The target is YjbR protein from Actinomycetes, possibly a single domain of it.

Target sequence: MPGGVGPSVDRVFWSVGRRVLAMYPGDEEGRMLRSPGLTTSGRFYAFATATDLVVKLPSVRVHELVHSGRGLSCAPRPGRPMKEWVRIPSPEEESCLSYLLEARTFVSAVAGNRRG

Starting nanobody (VHH) binder, numbered sequentially along the chain: QVQLQESGGGLVQAGGSLRLSCAASGYTSDILGMAWYRQAPGKEREFVAAIILGLSPDYADSVKGRFTISRDNAKNTVYLQMNSLKPEDTAVYYCAAIIDGGRPGLFYWGQGTQVTVSS

All structures and binding effects described here are computational predictions, not measurements.

The first candidate carries A50→F in the binder's CDR2, and its predicted binding is weaker than that of the starting design, the initial baseline. A50 only grazes target L33, and with phenylalanine the binder cannot be placed reliably. The ring may need more room than this site offers.

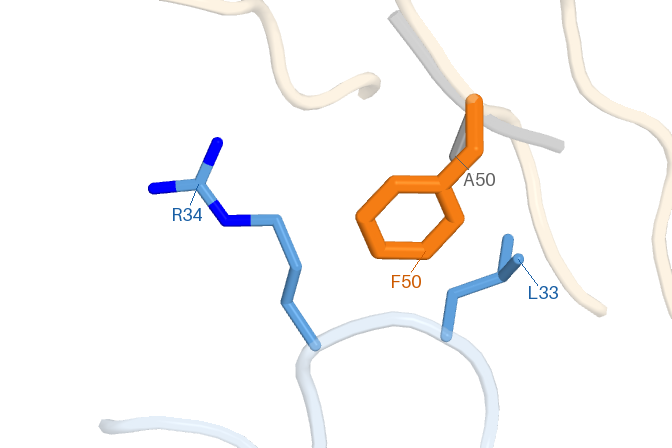
A50→F beside target L33 and R34, with the old side chain gray, the new one orange and target residues blue. Throughout, dashed lines are the polar contacts of just the one model drawn; a bond that most other predictions lack is treated as absent in the text.

Combining I52→P and L55→R in CDR2 weakens predicted binding. In the baseline, I52 rests against target M32, L33 and F47, and L55 against target F47, V54 and R87. The candidate has no dependable pose. Proline may distort the loop, or arginine may be repelled by target R87.

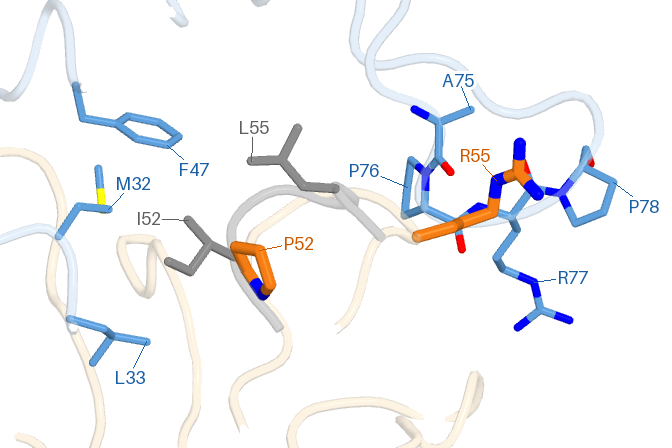
I52→P and L55→R laid onto the earlier pose, with target M32, L33, F47 and A75 to P78.

With D100→N in CDR3, predicted binding is weaker. D100 lies just within reach of target K56, whereas the candidate's position is uncertain. Asparagine keeps the size but removes the charge, which suggests that attraction to the lysine matters.

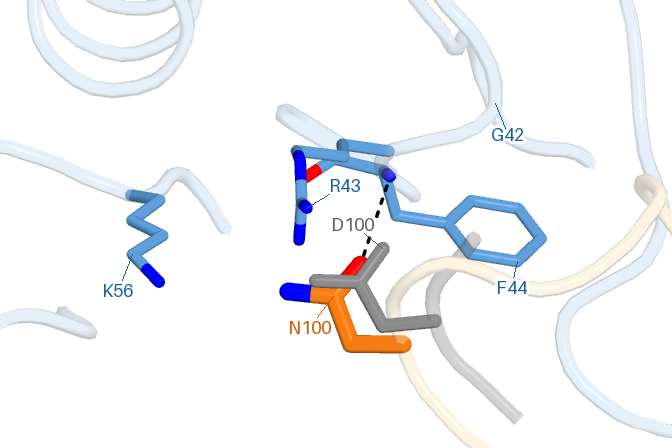
D100→N with target G42, R43, F44 and K56.

The CDR1 mutations L32→Y and G33→D make predicted binding far weaker. Binder L32 lies against target M32, while G33 has no consistent partner. No credible complex emerges, perhaps because added bulk or charge suits this nonpolar patch poorly.

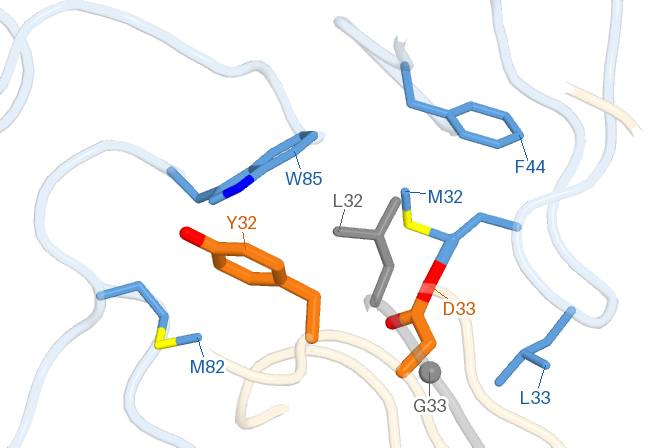
L32→Y and G33→D with target M32, L33, F44, M82 and W85.

G101→L in CDR3 leaves predicted binding about the same, and the baseline is kept. The glycine skims target R43, whereas leucine reaches target M32 and W85. Meanwhile, binder L32 shifts from target M32 to M82, A35 loses target L33, and I52 loses target F47. The gains and losses appear to cancel.

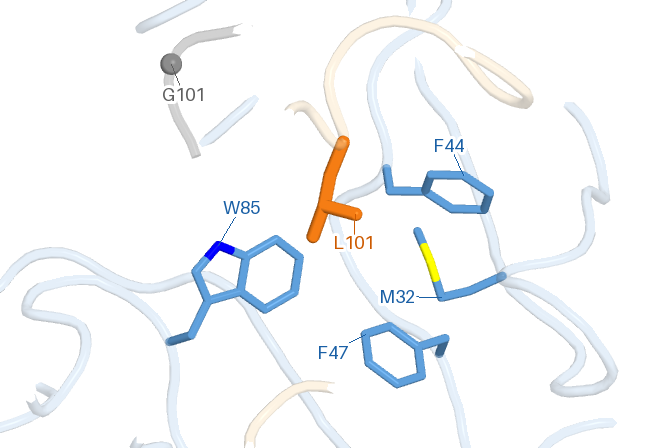
G101→L with target M32, F44, F47 and W85, the old binder laid onto the new pose.

P104→R in CDR3 gives stronger predicted binding and enters the baseline. Proline contacts only target T39. Arginine keeps that contact, forms a salt bridge with target E28, lies along target G42 and F44, and hydrogen-bonds to the target backbone at E29 and, through its own backbone, G42. A long, positive side chain seems well matched to this acidic spot.

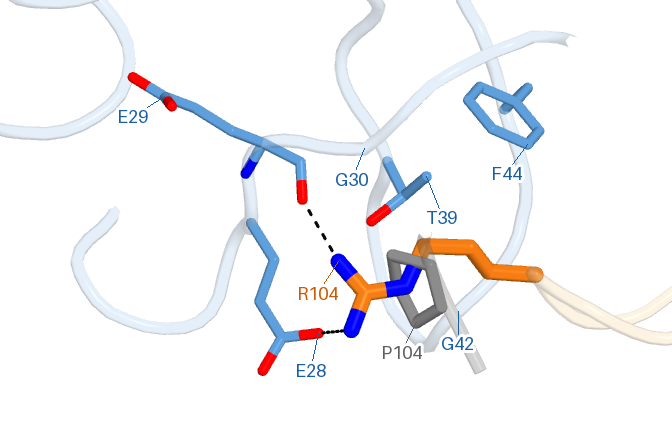
P104→R with target E28, E29, G30, T39, G42 and F44.

For the candidate with L32→E, A50→K and I98→F, one in each CDR, predicted binding is much weaker. The original side chains together cover target M32, L33 and W85, and their replacements yield no trustworthy pose. Burying charges on this hydrophobic surface is a likely cost, though the larger ring could also contribute.

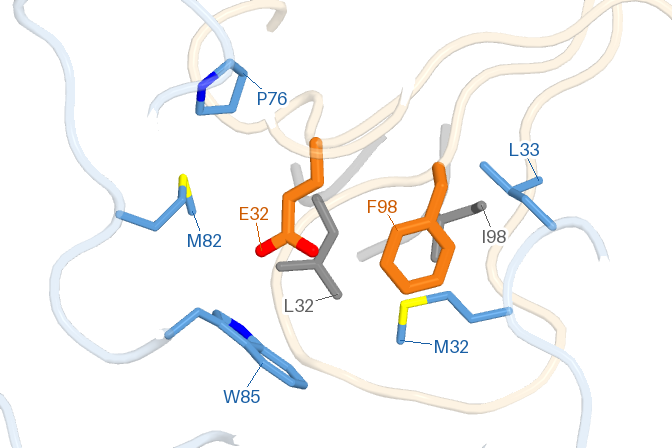
L32→E and I98→F with target M32, L33, P76, M82 and W85.

Together, L106→N and F107→P in CDR3 strengthen predicted binding, and both are carried forward. The contacts do not explain why. Position 106 has no lasting target partner before or after, and proline gives up the contact F107 makes with target L33. Binder R104 also loses target T39 and its hydrogen bonds to target E29 and G42.

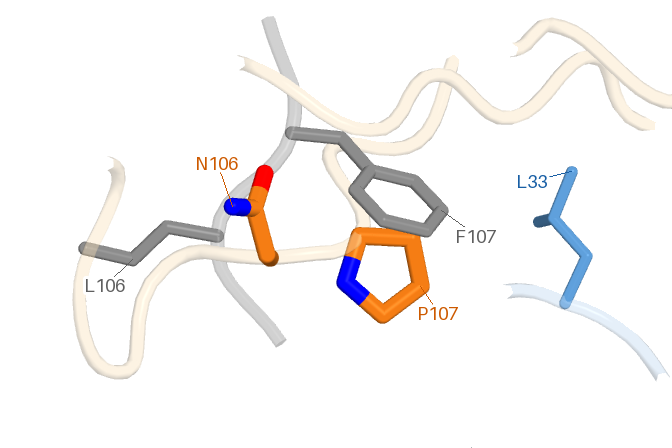
L106→N and F107→P with target L33.

Pairing G33→L with I52→Y leaves predicted binding far weaker. The new leucine presses against target M32 and L33, where glycine only brushes the latter. Tyrosine keeps the isoleucine's contact with target F47 but loses M32 and L33, and binder I98 loses target L33 as Y37 gains it. The extra bulk may displace the binder's hold on this patch.

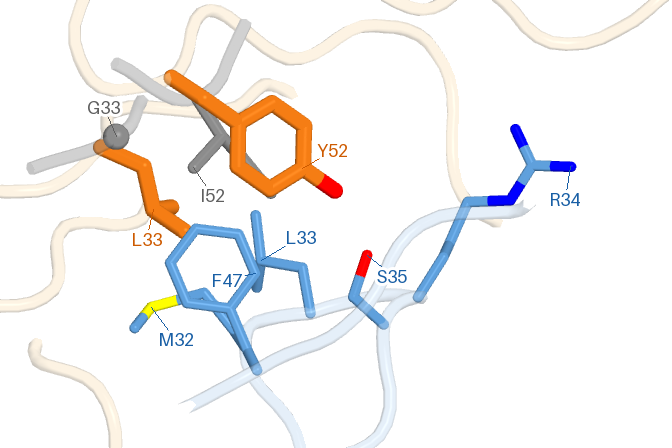
G33→L and I52→Y with target M32, L33, R34, S35 and F47.

With D30→V in CDR1 and I52→R and L53→M in CDR2, predicted binding is stronger, and this candidate becomes the baseline. R52 gives up target F47 but stays against target M32 and L33, adding hydrogen bonds to the M32 backbone and target S35. M53 retains target F47, M82 and W85, loses C74, and gains a backbone hydrogen bond with target A75. V30 touches target M82 less than aspartate does. The new hydrogen bonds plausibly help, although the three mutations are not separated here.

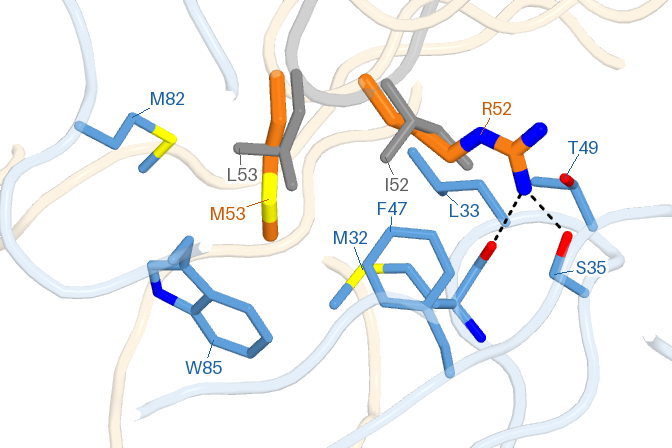
I52→R and L53→M with target M32, L33, S35, F47, T49, M82 and W85.

The reversions R52→I and M53→L, joined by I98→A, weaken predicted binding. The hydrogen bonds to target M32, S35 and A75 disappear, and binder L55 leaves target F47 and V54. Where I98 spans target M32, L33 and F44, alanine reaches only L33. Both polar and nonpolar losses could contribute.

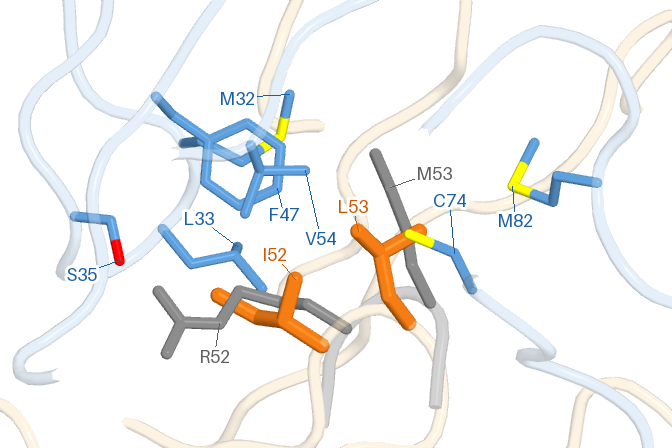
R52→I and M53→L with target M32, L33, S35, F47, V54, C74 and M82.

When M53→L accompanies I98→V, predicted binding is weaker. Both positions keep their hydrophobic partners, and leucine adds target C74. However, the backbone bond to target A75 is lost, as is the salt bridge from binder R104 to target E28. These losses may outweigh a new hydrogen bond between binder D100 and target W85.

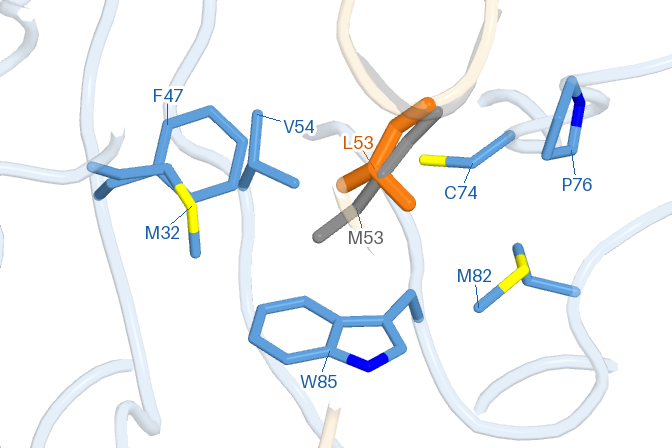
M53→L with target F47, V54, C74, M82 and W85.

R52→F alone makes predicted binding far weaker. Phenylalanine sits against target M32, L33 and F47 but cannot supply arginine's hydrogen bonds, and neighboring binder M53 loses its bond to target A75. Hydrophobic contact at position 52 apparently cannot replace those polar links.

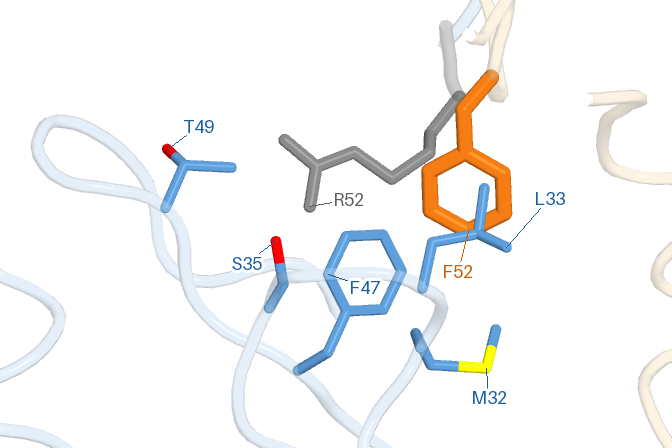
R52→F with target M32, L33, S35, F47 and T49.

A candidate bearing G54→K in CDR2 and I98→A shows weaker predicted binding. Glycine lightly touches target A75 and P76, while lysine leans on A75 and gains a backbone hydrogen bond with target R87. Alanine again loses target M32 and F44, and binder M53 loses its bond to target A75. Either mutation could be responsible.

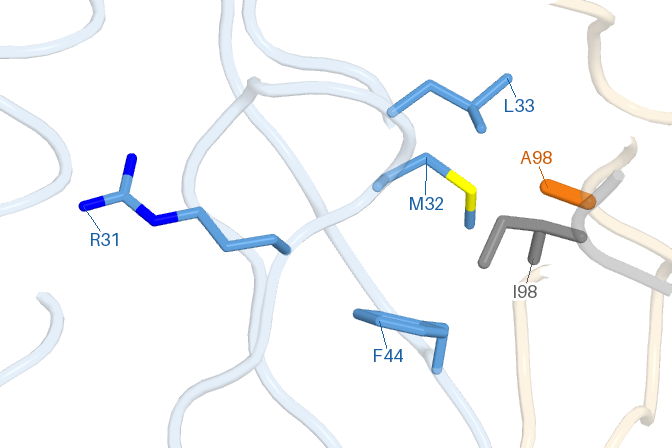
I98→A with target R31, M32, L33 and F44.

After G54→I and D58→S in CDR2, predicted binding is much weaker. Isoleucine settles against target A75, but serine forfeits the salt bridge from D58 to target R34. Binder R52 and M53 also lose their hydrogen bonds to the target backbone. The missing charge, a loop reshaped by replacing glycine, or both may account for this.

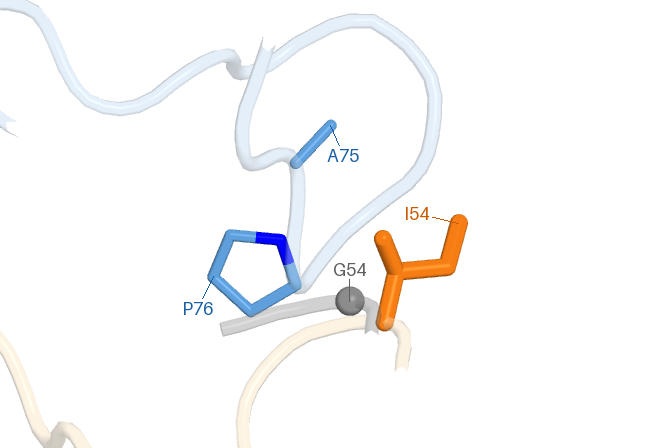
G54→I with target A75 and P76.

L32→W with A35→V greatly weakens predicted binding. In the baseline, L32 fits against target M32 and W85, and A35 against target L33. The candidate cannot be positioned with confidence, suggesting that at least one site has little room for a larger side chain.

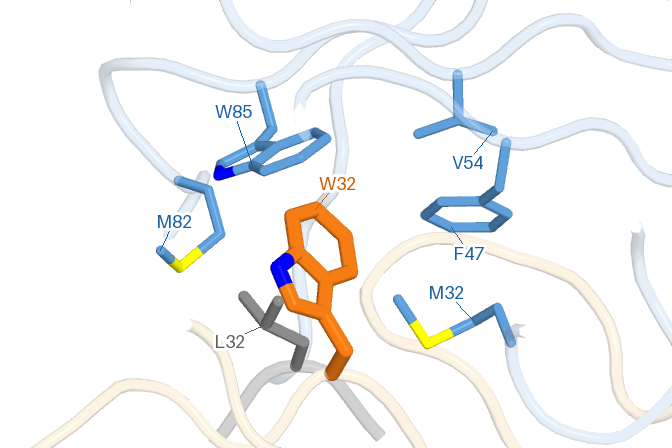
L32→W with target M32, F47, V54, M82 and W85.

The single mutation G33→V gives far weaker predicted binding. Glycine makes only marginal contact with target L33, and valine leaves the binding arrangement unresolved. As with the aspartate and leucine candidates, this position may need glycine's small size or backbone freedom.

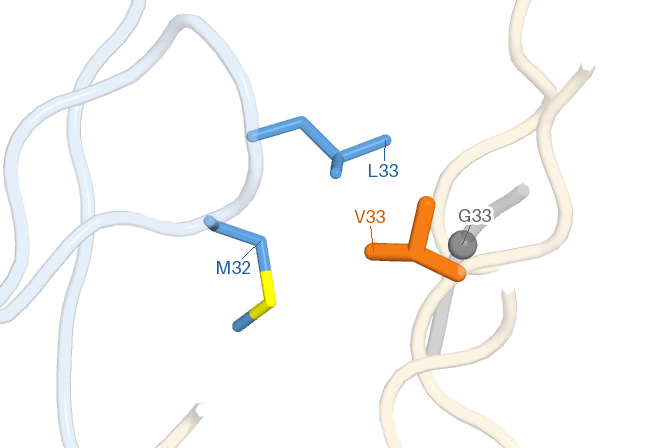
G33→V with target M32 and L33.

Combining R52→I, M53→L and G102→A results in weaker predicted binding. Positions 52 and 53 retain hydrophobic contacts but lose their hydrogen bonds to target M32, S35 and A75. In CDR3, alanine brushes target G42 as glycine does, and also grazes target R43. The lost bonds seem the likelier cause, though alanine's effect is not isolated.

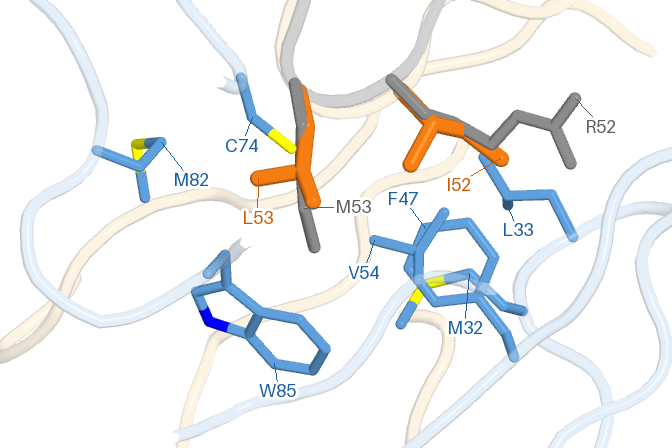
R52→I and M53→L with target M32, L33, F47, V54, C74, M82 and W85.

The best design overall carries D30→V, I52→R, L53→M, P104→R, L106→N and F107→P. Its interface is modelled with confidence, and its predicted binding is far stronger than that of the starting design.

Final binder sequence: QVQLQESGGGLVQAGGSLRLSCAASGYTSVILGMAWYRQAPGKEREFVAAIRMGLSPDYADSVKGRFTISRDNAKNTVYLQMNSLKPEDTAVYYCAAIIDGGRRGNPYWGQGTQVTVSS

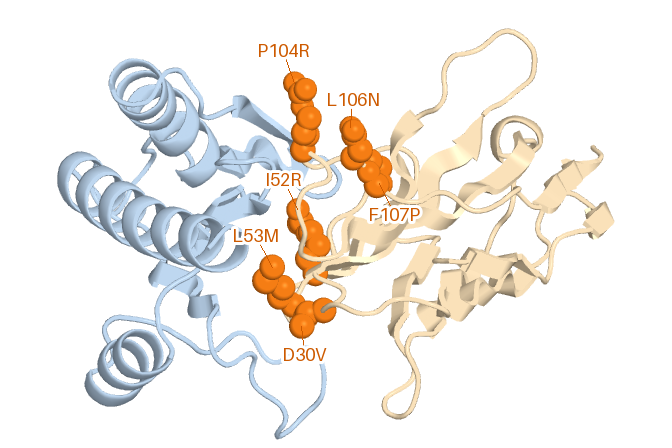
The whole final complex, with the target pale blue, the binder pale orange and side chains that differ from the start as orange spheres.

Against this target, the predictions favor a closely fitted hydrophobic core supported by specific polar links. Binder L32, A35 and I98 cover the patch around target M32 and L33 with small or medium aliphatic side chains, while M53 and L55 extend the coverage over target F47, V54, M82 and W85. Arginine is favored at binder position 52, where it combines nonpolar contact with hydrogen bonds to target M32 and S35, alongside the backbone bond from M53 to target A75. Complementary charges complete the interface: binder D58 pairs with target R34, D100 with target K56, and R104 with target E28.

The predictions disfavor replacing binder G33, putting an aromatic ring at 50 or 52, and neutralizing D100. Candidates that enlarge or charge binder L32, shorten I98, or replace G54 or D58 also have weaker predicted binding, although those mutations appear only in combination with others.